Engineer: Which surface of the target does this nanobody cover? The target is an ArnR1-like winged helix-turn-helix domain-containing protein from Nitrososphaerota.

Target sequence: MKPYRSRLKIVLDILTAISEESGKVSKILLYANLSYDRLMKYLNELLEKGLIEEEMGEYRLTEKGYRFLEELRRAEKLAEAFGFKF

Starting nanobody: EVQLQASGGGFVQPGGSLRLSCAASGSITRFAEIGWFRQAPGKEREFVSAISTGSDGDSYYADSVKGRFTISRDNSKNTVYLQMNSLRAEDTATYYCAPLNGRYYRDNKNYWGQGTQVTVSS

Backbone model:
Amino acid sequence: MKPYRSRLKIVLDILTAISEESGKVSKILLYANLSYDRLMKYLNELLEKGLIEEEMGEYRLTEKGYRFLEELRRAEKLAEAFGFKF
Amino acid sequence: EVQLQASGGGFVQPGGSLRLSCAASGSITRFAEIGWFRQAPGKEREFVSAISTGSDGDSYYADSVKGRFTISRDNSKNTVYLQMNSLRAEDTATYYCAPLNGRYYRDNKNYWGQGTQVTVSS
Repeated sequence: MKPYRSRLKIVLDILTAISEESGKVSKILLYANLSYDRLMKYLNELLEKGLIEEEMGEYRLTEKGYRFLEELRRAEKLAEAFGFKF
Repeated sequence: EVQLQASGGGFVQPGGSLRLSCAASGSITRFAEIGWFRQAPGKEREFVSAISTGSDGDSYYADSVKGRFTISRDNSKNTVYLQMNSLRAEDTATYYCAPLNGRYYRDNKNYWGQGTQVTVSS
């Protein structure tokens, strides 16, 4: 059972799943530990923002998505260094 | 427009088994994955299992059903199956099958269909 997460942490987990595990919806669901309806809302938002793209039911990060993920990771590390967490 | 229809539900005692079928009106290979979901009254629809229609043929399971449920497919019948063993009261739900293609279909009855009721009770 995962603790409650901020929206930004959830986005980080989704992008990490797509980047490091798989772009298949089933794998993202399991990794991100979200309900299907919640995951689909996040995926639609990420598609609209141009951070991910979809091909034949699989997702991958766009170039902008990779840059966003890297900056999020840096921001998370910085926040944690000062005792804050996402 | 390919439709998926779940069937095979019923009443069963704890520890019993059921086999669900998900019949497609056309080729299932047009989808990346086909999945089983379930929803109990007052709860969110939750993921149960999925099977890849691609060459890898991989299967995935939620932790709550891993080891008890087995997903499979028969391409010649355009059908996906869910074998449910060692059933428990908490498995009671309406079961749905649907493609996992990233589109948002929360309230679309044509996407989810009517489902098939599974009731596990002594």

Analyst: It covers a mostly helical face, including target Ser26, Leu29 and Tyr36, and reaches the neighbouring loops and strands. Numbering runs sequentially along each chain, without an antibody scheme. All structures and outcomes here are computed, and none is measured. Each round is compared with the reference, the best design so far.

Engineer: What does p.Tyr104Arg do in CDR3?

Analyst: Tyr104 has no steady target contact, and the variant comes out level in the prediction. Arginine finds no partner either, which probably explains the tie. The starting design remains the reference.

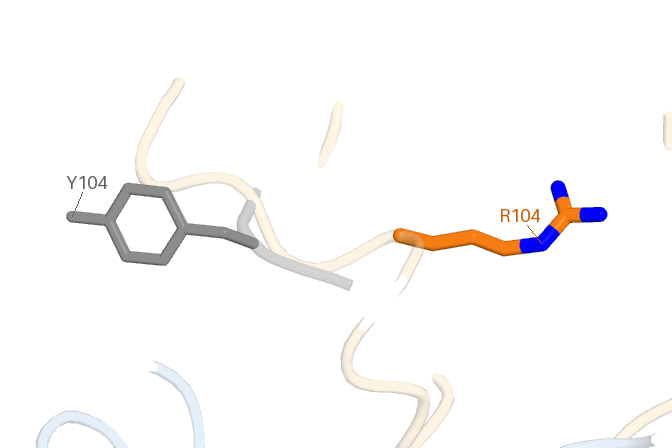
Binder change p.Tyr104Arg, with the old binder laid onto the new pose and no target residue close enough to draw; close-ups show old side chains gray, new ones orange and target residues blue. Throughout, dashed lines are the polar contacts of just the one model drawn; only those that persist from model to model count as bonds in the text.

Engineer: And p.Asn101Asp, in the same loop?

Analyst: Asn101 only grazes target Glu54 and Gly57. The variant comes out far ahead in the prediction and becomes the reference. Aspartate itself makes little contact, but binder Arg106 gains a salt bridge to target Glu54, and binder Phe37 packs against target Leu29. The benefit may be indirect, through how the loop settles.

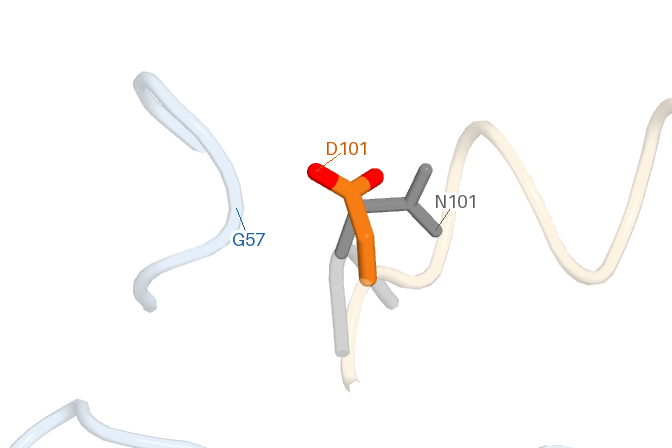
Binder change p.Asn101Asp, with target Gly57.

Engineer: What about p.Leu100Val/p.Tyr105Thr, both in CDR3?

Analyst: Leu100 rests on target Val25, Ser26 and Tyr36. Tyr105 lies against target Tyr36, Asp37 and Met40, hydrogen bonding to Asp37. By the model, the pair is less likely to bind, and is dropped. Both smaller residues lose target Tyr36, and Thr105 trades the Asp37 bond for one to target Tyr59. Lost packing is a plausible cause, though the blame cannot be divided.

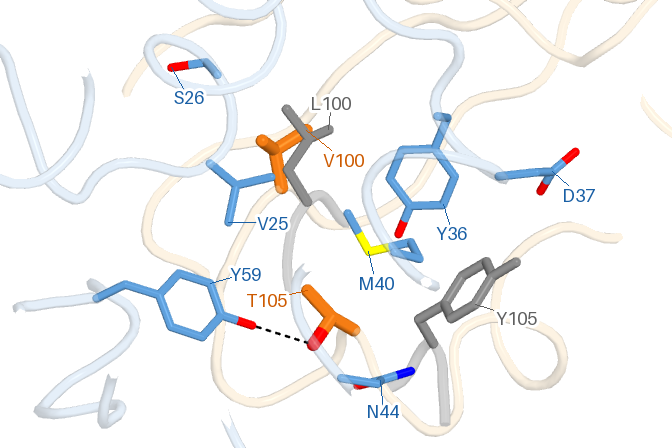
Binder changes p.Leu100Val/p.Tyr105Thr, with target Val25, Ser26, Tyr36, Asp37, Met40, Asn44 and Tyr59.

Engineer: How does p.Tyr111Trp fare?

Analyst: Tyr111, in CDR3, packs against target Tyr36 and hydrogen bonds to it. The prediction is about even, so the reference stays. Tryptophan makes no steady contact, but a new bond from the backbone of binder Pro99 to target Tyr36 may compensate.

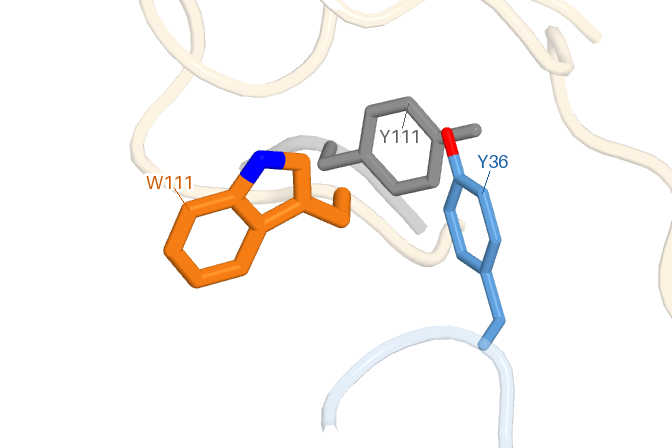
Binder change p.Tyr111Trp, with target Tyr36.

Engineer: What happens with p.Ala50Thr/p.Tyr105Ile?

Analyst: Ala50, in CDR2, brushes target Ser26, while Tyr105 spans target Tyr36, Asp37 and Met40. This pair comes out far behind in the prediction. Thr50 now packs on Ser26, and Ile105 on target Met40 and Tyr59, without Tyr36 or Asp37. Binder Glu33 also loses part of its hold. Either change could be responsible, and neither is kept.

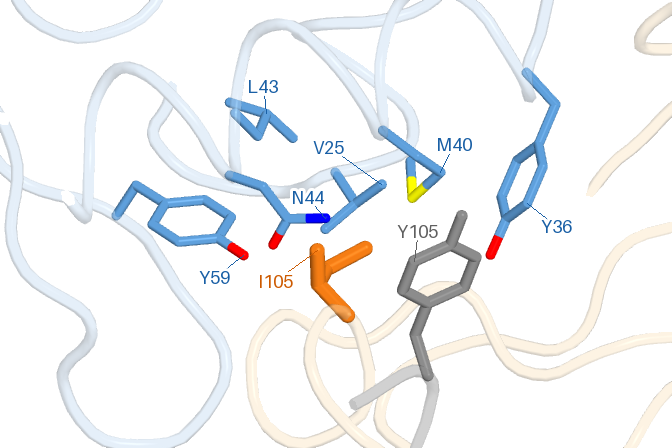
Binder change p.Tyr105Ile, with the old binder laid onto the new pose, near target Val25, Tyr36, Met40, Leu43, Asn44 and Tyr59.

Engineer: And p.Arg106Leu in CDR3?

Analyst: Arg106 leans on target Asn44 and pairs with target Glu54. The model makes the variant much less likely to bind, so arginine stays. Leucine keeps the Asn44 packing but cannot form the salt bridge, which seems to matter in this reference.

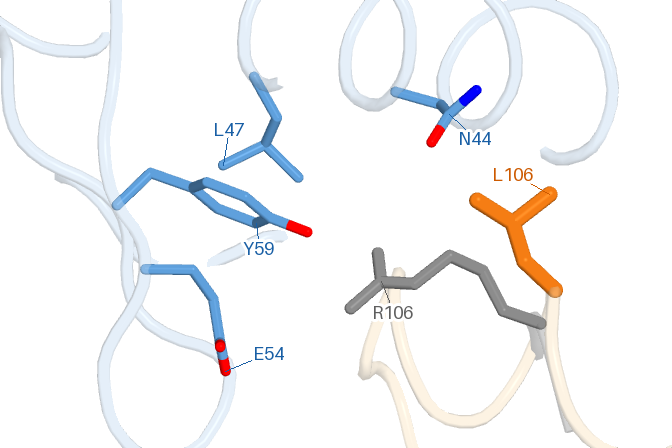
Binder change p.Arg106Leu, with target Asn44, Leu47, Glu54 and Tyr59.

Engineer: What does p.Tyr105Arg do alone?

Analyst: It replaces the ring that covers target Tyr36 and Met40 and bonds to Asp37. It comes out far behind in the prediction and is discarded. Arginine still reaches Tyr36 and Met40 but makes no bond to Asp37, despite the opposite charge. Binder Leu100 and Tyr111 also stop packing on target Tyr36, suggesting that Tyr105 helps organize its neighbours.

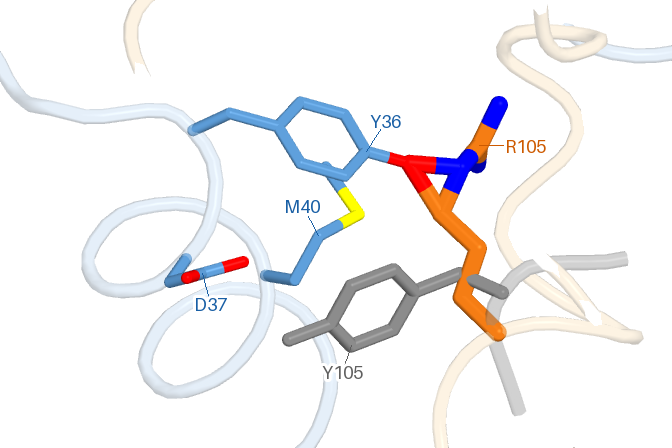
Binder change p.Tyr105Arg, with target Tyr36, Asp37 and Met40.

Engineer: What about p.Asp56Gln in CDR2?

Analyst: Asp56 forms a salt bridge with target Lys24. By the model, binding is about as likely as before, and the reference holds. Glutamine has no steady contact, so that bridge appears dispensable.

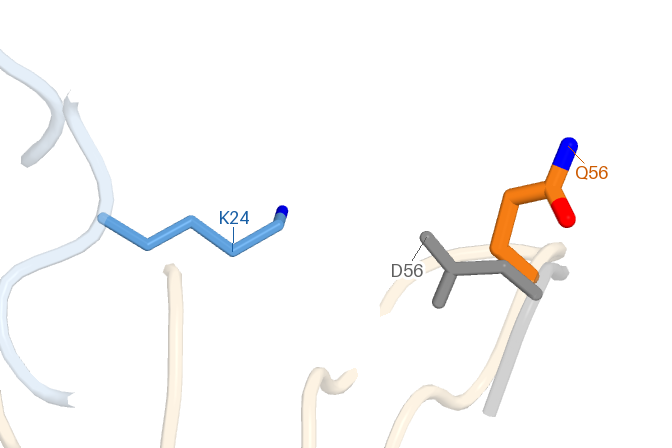
Binder change p.Asp56Gln, with target Lys24.

Engineer: How about p.Glu33Tyr/p.Tyr105Leu?

Analyst: Glu33, in CDR1, packs against target Lys24 and Ser26, and hydrogen bonds to Ser26 and the backbone of Val25 and Ser26. Tyr105 covers the target's Tyr36, Asp37 and Met40 patch. The pair falls far behind in the prediction and is set aside. No reliable pose emerges, so new contacts cannot be described, nor either change singled out.

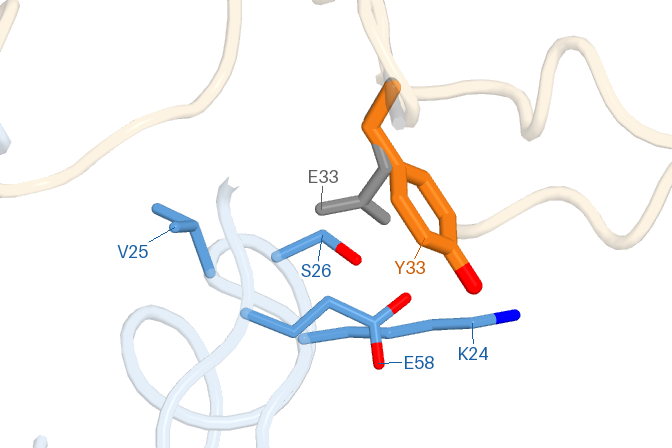
Binder change p.Glu33Tyr, with the variant laid onto the earlier pose, near target Lys24, Val25, Ser26 and Glu58.

Engineer: And p.Glu33Phe by itself?

Analyst: It replaces the carboxylate bonded to target Val25 and Ser26. This variant is far less likely to bind, by the model, so glutamate stays. Again the pose is uncertain. A carboxylate suits exposed backbone NH groups at the start of a helix, and phenylalanine presumably cannot fill that role.

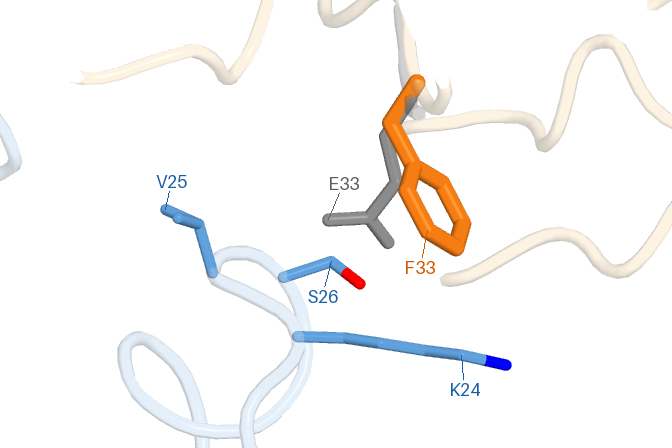
Binder change p.Glu33Phe, with target Lys24, Val25 and Ser26.

Engineer: What comes of p.Glu33Asn/p.Tyr105Trp?

Analyst: Glu33 holds target Val25 and Ser26, and Tyr105 sits on target Tyr36, Asp37 and Met40. The prediction puts the pair far behind, leaving the reference unchanged. Tryptophan keeps the Tyr36 and Met40 packing and the Asp37 bond, and adds target Lys41. The shorter, neutral Asn33 only skims Ser26. That points toward position 33, although tryptophan is not tested alone.

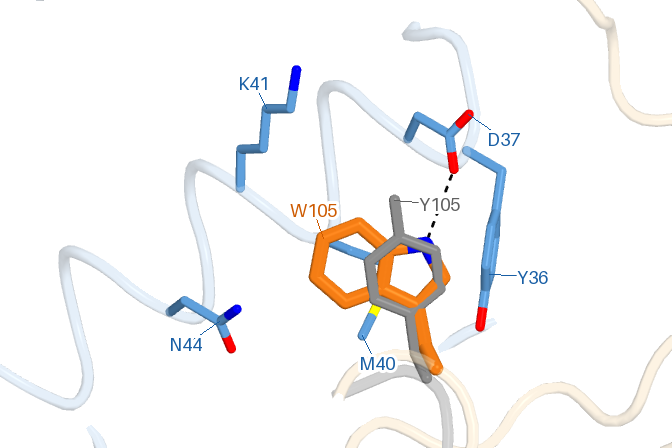
Binder change p.Tyr105Trp, with target Tyr36, Asp37, Met40, Lys41 and Asn44.

Engineer: What does p.Ala32Val do in CDR1?

Analyst: Ala32 lightly touches target Met56 and Glu58. Valine comes out behind in the prediction and is not kept. It packs on target Gly57 and Glu58, but binder Phe37 loses target Leu29, and binder Asp101 sits near the like-charged target Glu54. The added bulk may shift the fit.

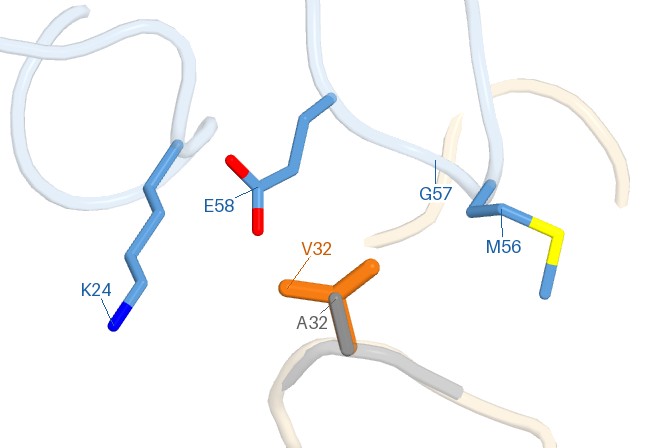
Binder change p.Ala32Val, with target Lys24, Met56, Gly57 and Glu58.

Engineer: And p.Gly102Leu in CDR3?

Analyst: Gly102 makes only glancing contact with target Met40, Glu54 and Tyr59. The variant is more likely to bind, by the model, and becomes the reference. Leucine packs against target Met40, Leu43 and Asn44. Covering this largely hydrophobic patch apparently outweighs the loss of binder Arg106's salt bridge to target Glu54.

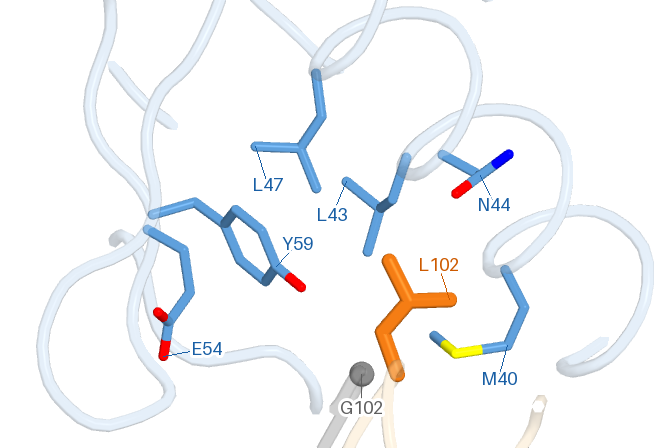
Binder change p.Gly102Leu, with target Met40, Leu43, Asn44, Leu47, Glu54 and Tyr59.

Engineer: What about p.Ser55Arg in CDR2?

Analyst: Ser55 has no lasting target contact. The prediction hardly moves, so serine stays. Arginine engages nothing either, which fits a position outside the interface.

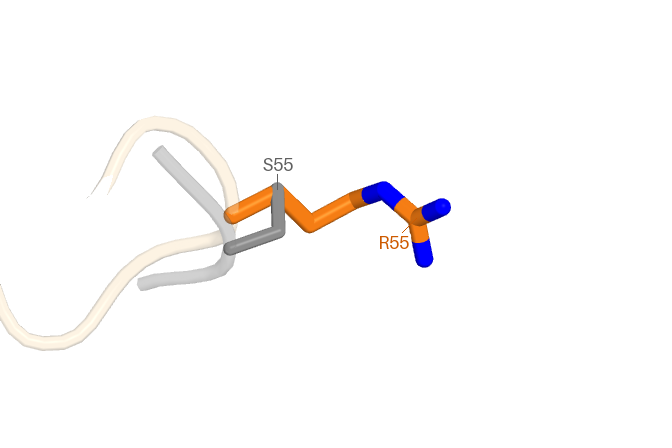
Binder change p.Ser55Arg, with no target residue close enough to draw.

Engineer: How does p.Asp56Ser/p.Arg106Leu fare?

Analyst: Asp56 pairs with target Lys24, and Arg106 now hydrogen bonds to target Asn44. Together the changes come out ahead in the prediction, giving a new reference. Ser56 has no steady contact and Leu106 only brushes Asn44, so their contacts do not explain the gain, and neither earns individual credit. Leu106 may be tolerated now because the bridge to target Glu54 is already gone.

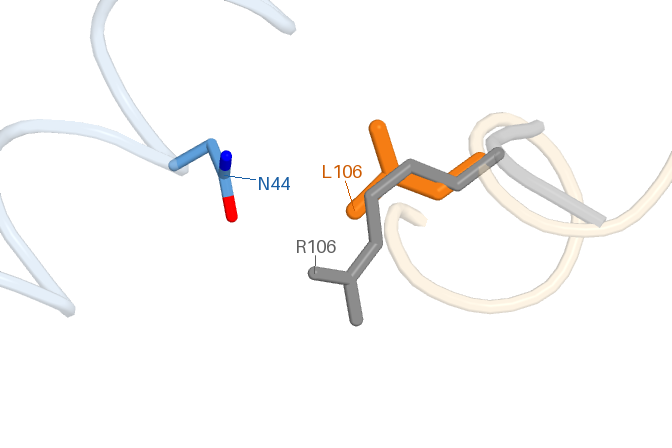
Binder change p.Arg106Leu, with target Asn44.

Engineer: And p.Leu100Gly/p.Leu102Ile?

Analyst: Leu100 packs on target Val25, Ser26 and Tyr36, and Leu102 on target Met40, Leu43 and Asn44. By the model, this pair is much less likely to bind, and it is dropped. Both new residues bond to target Tyr59 through their backbones, but Gly100 loses the packing and Ile102 sits on target Asn44 and Leu47. Binder Asp58 and Tyr60 also release target Lys24. Lost hydrophobic cover probably contributes, with each change's share unknown.

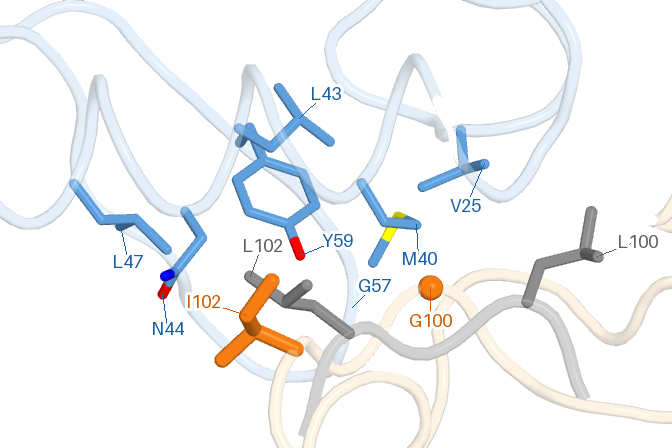
Binder changes p.Leu100Gly/p.Leu102Ile, with target Val25, Met40, Leu43, Asn44, Leu47, Gly57 and Tyr59.

Engineer: Which design is best overall?

Analyst: The one carrying p.Asp56Ser/p.Asn101Asp/p.Gly102Leu/p.Arg106Leu. It comes out far ahead of the start in the prediction, with a confidently modelled interface.

Final nanobody: EVQLQASGGGFVQPGGSLRLSCAASGSITRFAEIGWFRQAPGKEREFVSAISTGSSGDSYYADSVKGRFTISRDNSKNTVYLQMNSLRAEDTATYYCAPLDLRYYLDNKNYWGQGTQVTVSS

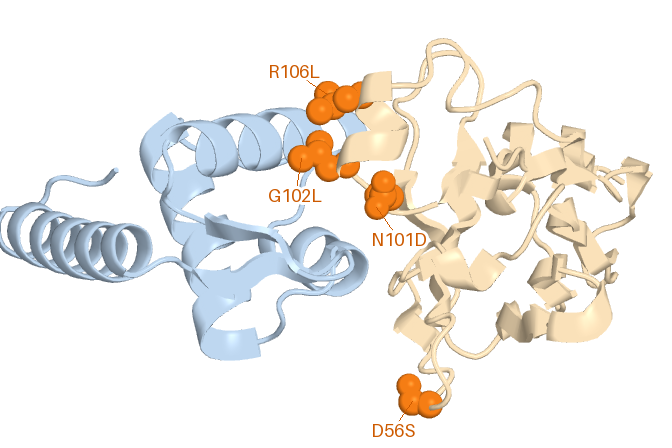
The whole final complex, with the target pale blue, the binder pale orange and side chains that differ from the start as orange spheres.

Engineer: What does this target want from a binder?

Analyst: The predictions favor glutamate at binder position 33, bonding to target Val25 and Ser26, and tyrosine at 105, covering target Tyr36 and Met40 while bonding to Asp37. They favor leucine at 102 against target Met40 and Leu43, and probably at 100 against Val25 and Tyr36. Aspartate at binder 101 is preferred to asparagine, despite ending up near target Glu54. Binder Phe37, Phe47 and Trp112 supply framework aromatics against target Leu29, Leu30 and Tyr36, though no round varies them.

The predictions argue against replacing binder Glu33 or Tyr105, enlarging Ala32 to valine, or shrinking Leu100, although that is only tried alongside other changes. Arginine at binder 55 or 104 adds nothing. Salt bridges need judging individually: the one from binder Asp56 appears expendable, while Arg106 seems worth keeping as long as it pairs with target Glu54.